The target is the ribonuclease VapC from Pseudomonadota: MIVVDCSYTMAMVMPDEQLPASIHQAIEGRLVAPALWPFEVANVLRNVVRRGRLQSDEIAEVCARLDVYGIEVLGHLDVAIQQRFAAAVAHDLTAYDAAYVDLAVQRRCPLATVDSRMAAAAQRAGVTVLN

The starting binder is an antibody Fv: VH: QVQLQQSGPGLVKPSGTLSLTCAVSGASISGSVWLSWVRQSPGRGLEWIGGINSSGNTYYSPSLKSRVTMSVDQPKNQFSLHLTSVTAADTAVYYCARIRNLRMYWGQGTLVTVSS VL: DIQLTQSPSSLSVSVGDRVTITCRASQAIDFFVAWYQQKPGKAPKLLLYAASLLASGVPSRFSGSGSGTDFTLTISSLQPEDFATYYCQHLELPSFFGGGTKVEIK

Structure prediction before any mutation:
């Protein structure tokens, strides 16, 4: 089991990005993401079209690439808003980014990310990072 | 071990509907997987027909999309192919397949003959 | 639509030969490439995925390379069980197959 974040997801599917050095290690495992991940990916795709990085008709191909990876969205336990805030402070991350690190800690599995802040937080939490 | 078991008639009349079902064992179809159909004929080789996920989202071959539908039966862990208005050109071995993590797992194939 | 051109369409070779099969895509497809071996009356068997990764149980004499538009399957020393037809595939949605390469005994 390997948790993927939005930055790693974009590296996996965007035609203008290099595949992560760890990609072959990652795809040998079961790929998972927290419930916020679909919203983050959709928002990034919207922004890449708005900024002219991709055309709207190219999004279908990117989504098709994403679908063959078979990234599984895992449900969250009910966690109080105060606990989500505390996790963000403890990791020195946004609450969104902290959710990825916390899922990897909970599942005792690696985190695949190319975001240096998330990677550093994961390492401090004892999580193996794939980049 | 994932196994795919195909069922359906091996003979279909011209202008009729080709209907096949694939039962999956050893893995759930309710996860993040794609379920697919491929056919093979001597004149065209291997041809991808389409794919469907457990949520019912579909991708169809551009050349076949006007005639093809696919469906998922999650409780039975099965998925199906329907191809309408068949001709002799649709005579082929039909394979069901499961796609996960850049890997395709194939059924054993079913010869379907379109003949009067 | 993406076209995959395999070459050659057939090979006549001997046991122990090095075999190279190429697959060219009409546009960049990155590493979204699989390779299959098919024997008569059997379903295709996965050899390689993600352009270069060996599927489970596939002998190390099989290797894959390439990125973008040009991909290669290599058999370093052909064995008697390797006489078959080989296919490349662009494994995305929609998916496309190459025309195949028949590897026959000389």
């Amino acid at each position: 089991m390997i948790v993927v974040d939005c930055s790693y997801t974009m590296a996996m599917v965007m035609p203008d990005e290099q595949l992560p050095a760890s990609i072959h290690q990652a795809i040998e495992g079961r790929l998972v993401a927290p419930a916020l991940w679909p919203f983050e990916v959709a928002n990034v795709l919207r922004n890449v079209v708005r900024r002219g990085r991709l055309q709207s008709d190219e999004i279908a191909e990117v989504c098709a690439r994403l679908d063959v990876y078979g990234i599984e969205v895992l449900g969250h336990l009910d966690v109080a808003i105060q606990q989500r805030f505390a996790a963000a402070v403890a990791h020195d991350l946004t609450a969104y980014d902290a959710a990825y690190v916390d899922l990897a800690v909970q599942r005792r599995c690696p985190l695949a990310t190319v975001d240096s802040r998330m990677a550093a937080a994961a390492q401090r939490a004892g999580v193996t990072v794939l980049n | 071990q994932v196994q795919l078991q195909q069922s359906g008639p091996g003979l279909v009349k011209p202008s009729g509907t080709l209907s096949l079902t694939c039962a999956v064992s050893g893995a759930s179809i309710s996860g993040s997987v794609w379920l697919s159909w491929v056919r093979q004929s001597p004149g065209r080789g291997l041809e991808w027909i389409g794919g469907i996920n457990s949520s019912g989202n579909t991708y169809y071959s551009p050349s076949l999309k006007s005639r093809v539908t696919m469906s998922v039966d999650q409780p039975k862990n099965q998925f199906s192919l329907h191809l309408t208005s068949v001709t002799a050109a649709d005579t082929a071995v039909y394979y069901c397949a499961r796609i996960r993590n850049l890997r395709m797992y194939w059924g054993q194939g079913t010869l379907v003959t379109v003949s009067s | 639509d993406i076209q995959l051109t395999q070459s050659p369409s057939s090979l006549s070779v001997s046991v122990g030969d090095r075999v190279t099969i190429t697959c060219r895509a009409s546009q960049a497809i990155d590493f979204f490439v699989a390779w299959y071996q098919q024997k008569p009356g059997k379903a295709p068997k996965l050899l390689l995925y993600a352009a270069s990764l060996l599927a489970s149980g596939v002998p190390s004499r099989f290797s894959g390379s390439g990125s973008g538009t040009d991909f290669t399957l290599t058999i370093s020393s052909l064995q008697p069980e390797d006489f078959a037809t080989y296919y490349c595939q662009h494994l995305e949605l929609p998916s496309f197959f190459g025309g195949g390469t028949k590897v026959e005994i000389k």

The site is largely helical. It offers the hydrophobic side chains of L19, I23, I27, A64, V68 and Y69, along with charged residues such as R65, D67 and E72. Antibody residues carry H: or L: for the heavy or light chain, target residues have no prefix, and numbering is sequential along each chain. Every structure and outcome here is computed rather than measured.

## H:Y59->F

Q: In CDR-H2, H:Y59 rests on A64 and hydrogen-bonds to D67. What happens when H:Y59->F removes its hydroxyl?

A: The calculation favors the mutant, which becomes the running best. The hydrogen bond goes, but the ring now lies against A60, E61 and A64. Broader packing along this helix probably outweighs the polar contact.

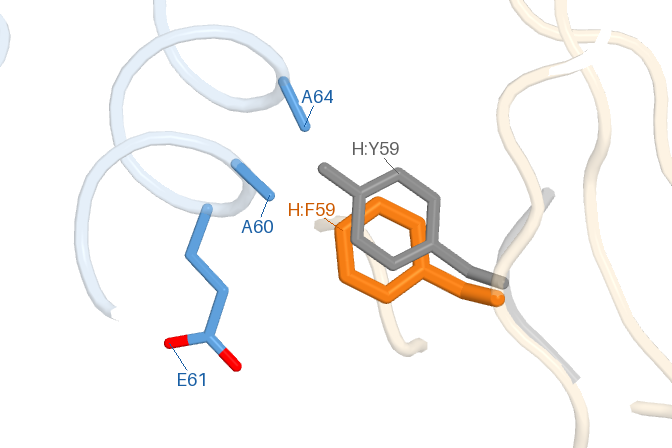
H:Y59->F near A60, E61 and A64, with the old binder laid onto the new pose, the old side chain gray, the new one orange and target residues blue. Here and below, any dashes link polar atoms that lie close in one sampled model; the text counts only contacts that most of the models share.

## L:L91->F and L:L93->I

Q: In CDR-L3, L:L91 grazes V68 and L:L93 sits on A64. How do L:L91->F and L:L93->I fare together?

A: The pair ranks worse. Both new side chains pack against V68, but the L:D30 salt bridge to R65 and the H:S32 contact with D67 disappear. Those losses may outweigh the added packing.

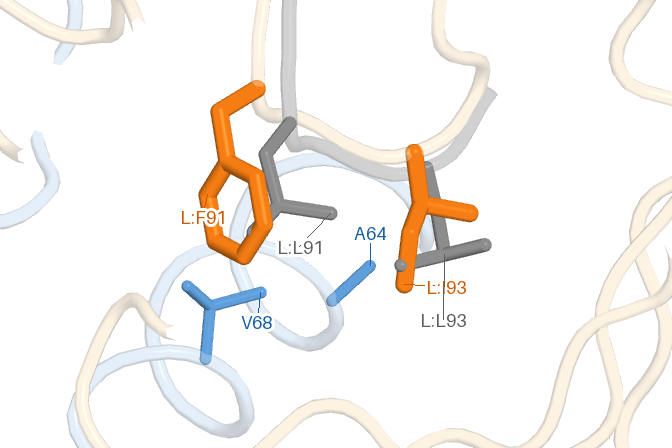
L:L91->F and L:L93->I with A64 and V68.

## L:L93->Y

Q: What if L:L93->Y alone puts an aromatic ring where leucine meets A64?

A: This is predicted to be severely damaging. Tyrosine still touches A64, but the binder shifts and H:W34 loses its hydrogen bond to D67. The ring may be too bulky for the previous pose.

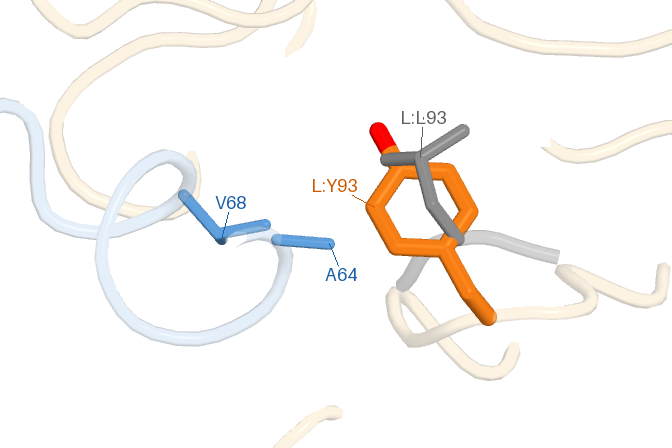
L:L93->Y beside A64 and V68.

## H:I99->V

Q: H:I99, in CDR-H3, only brushes V68. What comes of shortening it with H:I99->V?

A: The calculation disfavors it. Valine does pack on V68, and CDR-H1 and CDR-H2 gain hydrogen bonds, while L:F31 loses I27. That loss could matter, but the contacts give no clear explanation.

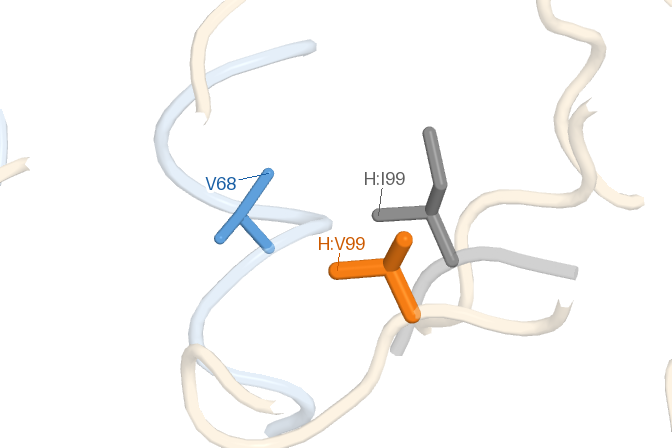
H:I99->V next to V68.

## H:N101->R

Q: H:N101, also in CDR-H3, pairs backbone to backbone with V68 and hydrogen-bonds to the Y69 backbone. How does H:N101->R compare?

A: It is predicted to be tolerated, with about the same rank, and is not carried forward. Arginine keeps the V68 pairing, lies against R30 and bonds to the backbone of G29 instead of Y69. This looks like an even trade.

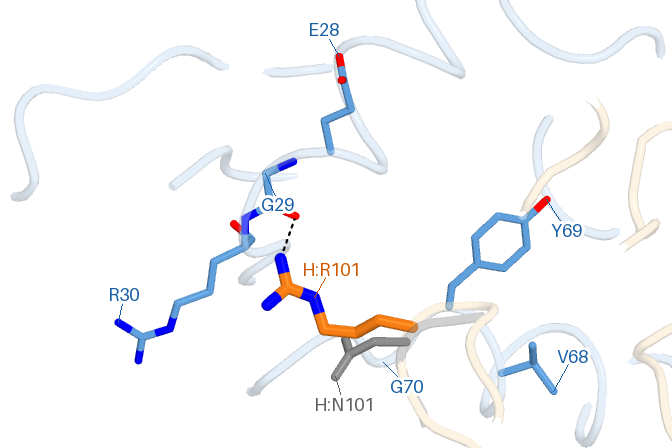
H:N101->R among E28, G29, R30, V68, Y69 and G70.

## L:E92->D

Q: L:E92 forms a salt bridge from CDR-L3 to R65. What does the shorter acid of L:E92->D do?

A: The mutant ranks worse. The salt bridge survives, so the contacts leave this unexplained, though glutamate's extra reach may allow better geometry.

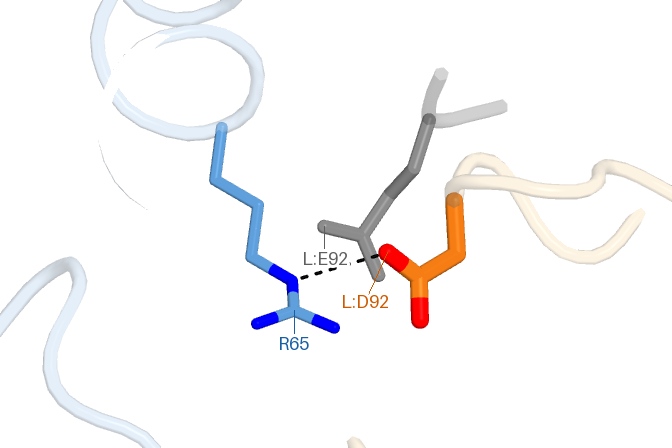
L:E92->D facing R65.

## H:N101->Q

Q: H:N101->Q lengthens the asparagine that bonds to the backbones of V68 and Y69. What is the effect?

A: The substitution is disfavored. Glutamine keeps the V68 pairing and touches G70, but loses the Y69 bond. Unlike arginine, it finds no replacement hydrogen bond, which may explain the difference.

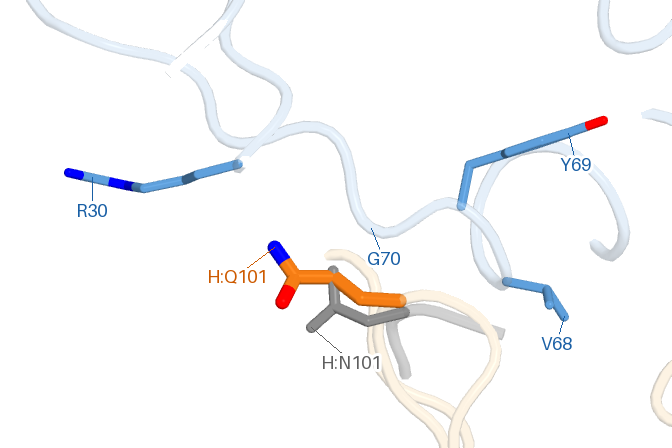
H:N101->Q with R30, V68, Y69 and G70.

## L:F31->S

Q: In CDR-L1, L:F31 nestles among L19, I23, I27 and Y69. How does L:F31->S turn out?

A: It ranks far worse. Serine makes no lasting contact with the target, and neighboring L:F32 loses R65. A small polar residue presumably leaves this hydrophobic patch uncovered.

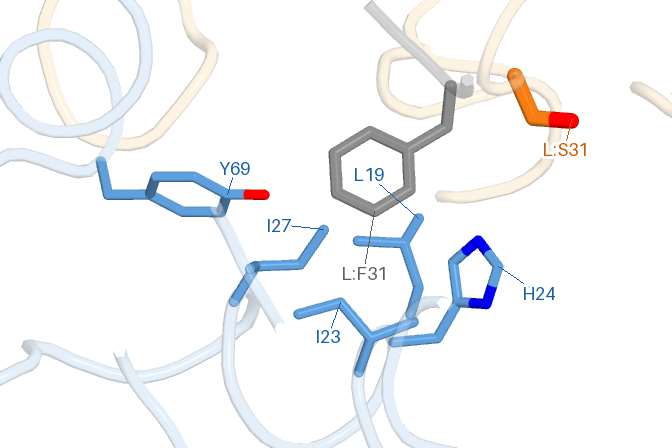
L:F31->S at L19, I23, H24, I27 and Y69.

## H:F59->I and L:F31->W

Q: H:F59 covers A60, E61 and A64, and L:F31 covers the patch around I23. What follows from H:F59->I with L:F31->W?

A: The combination is predicted to be damaging. Tryptophan holds the patch and adds a hydrogen bond to Y69, but isoleucine loses its hold on the target and the pose moves. The lost ring at H:59 is a plausible cause, though neither substitution is tested alone.

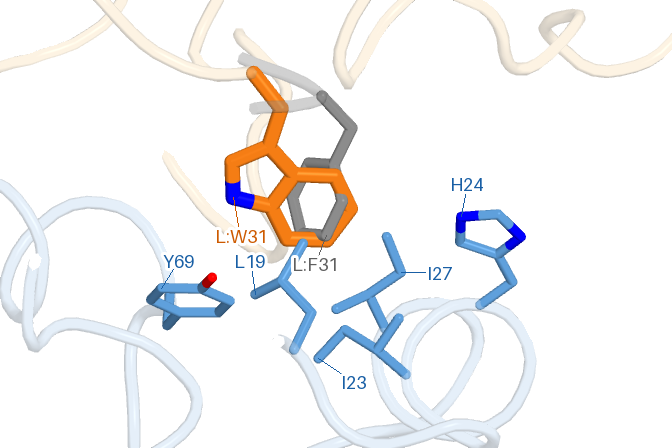
L:F31->W with L19, I23, H24, I27 and Y69.

## H:S32->N

Q: H:S32, in CDR-H1, lies against D67. How is H:S32->N received?

A: The calculation disfavors this mutant. Asparagine leaves D67 to hydrogen-bond with the I71 backbone, while H:R100 loses G70 and H:N101 loses its bond to Y69. The new bond seems not to cover those costs.

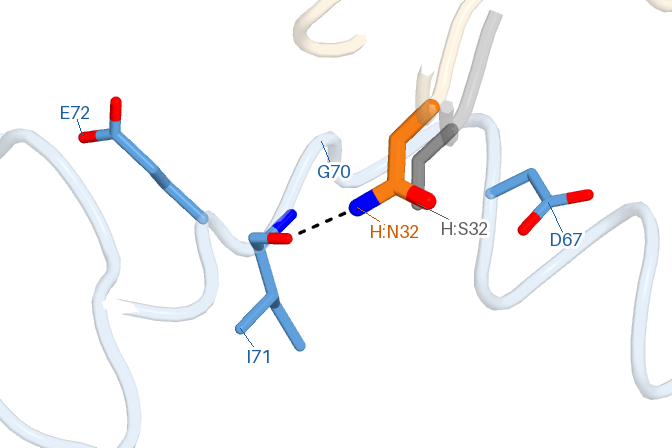
H:S32->N near D67, G70, I71 and E72.

## L:F31->Y and L:F32->Y

Q: L:F31 occupies the hydrophobic patch, and L:F32 leans on R65 and Y69. What happens when L:F31->Y and L:F32->Y give each a hydroxyl?

A: Together they are strongly disfavored. L:Y32 hydrogen-bonds to Y69 but leaves R65, L:Y31 loses I27 and Y69, and the L:D30 salt bridge breaks. One or both hydroxyls probably disturb the close packing here.

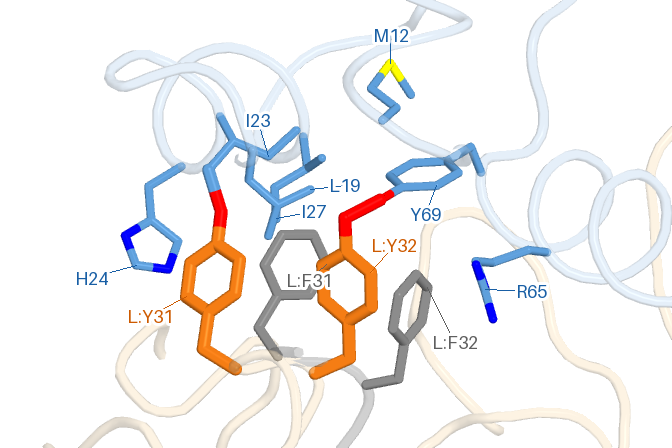
L:F31->Y and L:F32->Y among M12, L19, I23, H24, I27, R65 and Y69.

## H:W34->V and H:I99->F

Q: In CDR-H1, H:W34 packs against A64 and D67 and hydrogen-bonds to the latter, while H:I99 skims V68. How do H:W34->V and H:I99->F do?

A: The mutant ranks much worse. Valine keeps only the packing on D67, H:F99 finds no stable contact, and H:F59 slips off A60 and E61. Losing tryptophan's broad ring and hydrogen-bond donor may be costly, but either substitution could contribute.

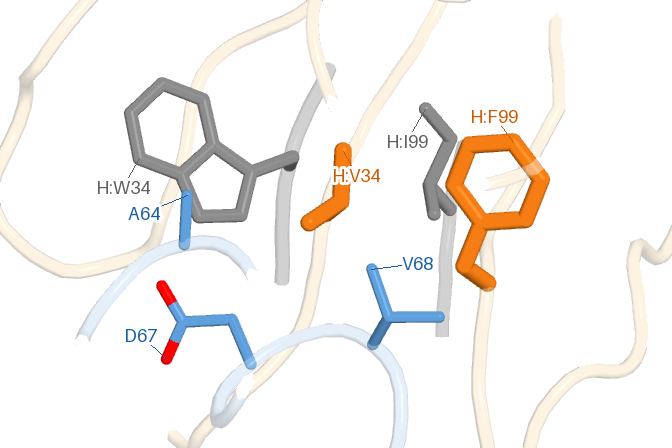
H:W34->V and H:I99->F with A64, D67 and V68.

## H:L35->F and H:N101->R

Q: H:L35, in CDR-H1, has no regular contact with the target, and H:N101 bonds to the backbones of V68 and Y69. What does H:L35->F do alongside H:N101->R?

A: The pair is predicted to be advantageous and becomes the running best. H:R101 bonds to the backbones of E28 and G29 and keeps the V68 pairing. H:R100 gains a salt bridge to E72, and H:I99 settles onto V68. Arginine alone was neutral, so H:F35 appears to help despite making no steady contact, perhaps by positioning CDR-H3.

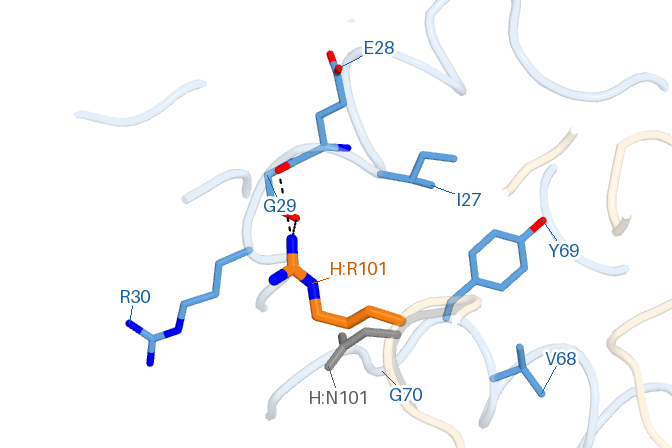
H:N101->R with I27, E28, G29, R30, V68, Y69 and G70.

## H:S32->F and L:L53->S

Q: H:S32 touches D67, and L:L53 in CDR-L2 spans H24, I27 and E28. What is the verdict on H:S32->F with L:L53->S?

A: The pair is predicted to be tolerated, with little change, and the running best stays. H:F32 remains on D67. L:S53 trades leucine's packing for a hydrogen bond to H24, which loses its bond to the L:A50 backbone. Both sites may be permissive, or the effects may cancel.

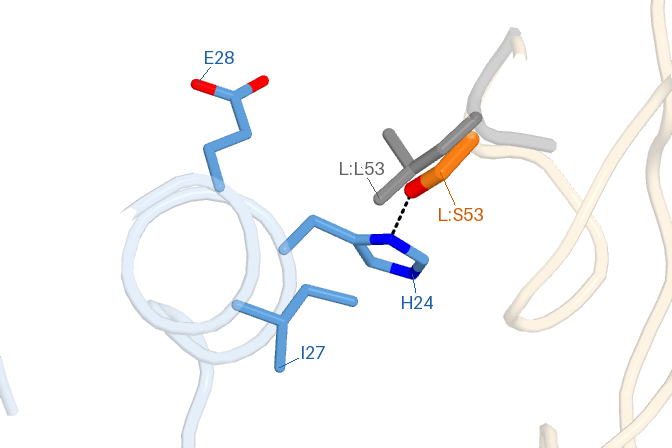
L:L53->S beside H24, I27 and E28.

## H:I99->T and L:Y49->D

Q: H:I99 now packs against V68, and framework residue L:Y49 just reaches E28. How do H:I99->T and L:Y49->D fare?

A: They are predicted to be highly damaging. Neither new residue holds a target contact, H:L102 loses Y69, and L:A50 and L:L53 lose H24. Threonine's polarity may suit V68 poorly, and aspartate could repel E28, but their effects cannot be separated.

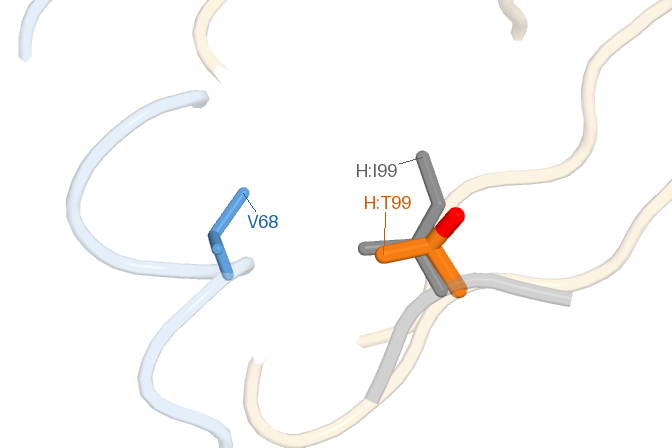
H:I99->T near V68.

## What the target wants

The best design carries H:Y59->F, H:L35->F and H:N101->R. It ranks far better than the start, and its interface is predicted with confidence: VH: QVQLQQSGPGLVKPSGTLSLTCAVSGASISGSVWFSWVRQSPGRGLEWIGGINSSGNTFYSPSLKSRVTMSVDQPKNQFSLHLTSVTAADTAVYYCARIRRLRMYWGQGTLVTVSS VL: DIQLTQSPSSLSVSVGDRVTITCRASQAIDFFVAWYQQKPGKAPKLLLYAASLLASGVPSRFSGSGSGTDFTLTISSLQPEDFATYYCQHLELPSFFGGGTKVEIK

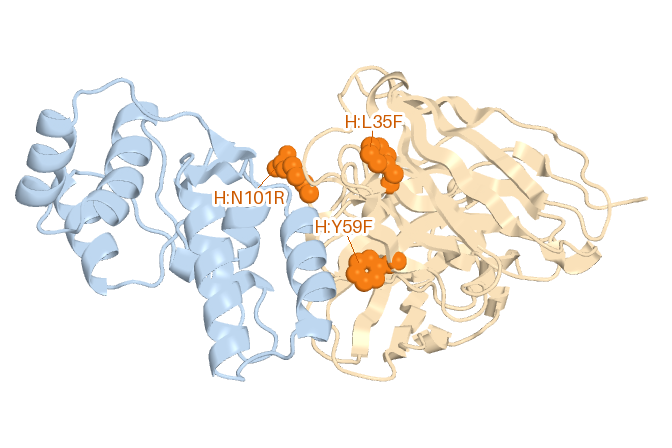
The final complex, with the target pale blue, the binder pale orange and side chains that differ from the start as orange spheres.

The predictions favor hydrophobic cover for VapC's helices. Phenylalanine suits L:31 over L19, I23, I27 and Y69, L:32 against R65 and Y69, and H:59 along A60, E61 and A64. The best design also keeps H:W34 on A64 and D67, H:I99 on V68, L:L93 on A64, and H:L102, which is never varied, on I27, V68 and Y69.

Around that packing, the favored arrangement has L:D30 and L:E92 pairing with R65, H:R100 pairing with E72, and CDR-H3 hydrogen-bonding to the target's backbone. Arginine at H:101 is favored when accompanied by phenylalanine at H:35.

The calculations advise against serine at L:31, tyrosines at both L:31 and L:32, tyrosine at L:93, aspartate at L:92, valine at H:99, glutamine at H:101 and asparagine at H:32. On this surface, an added hydrogen bond tends not to improve the prediction when it displaces existing packing.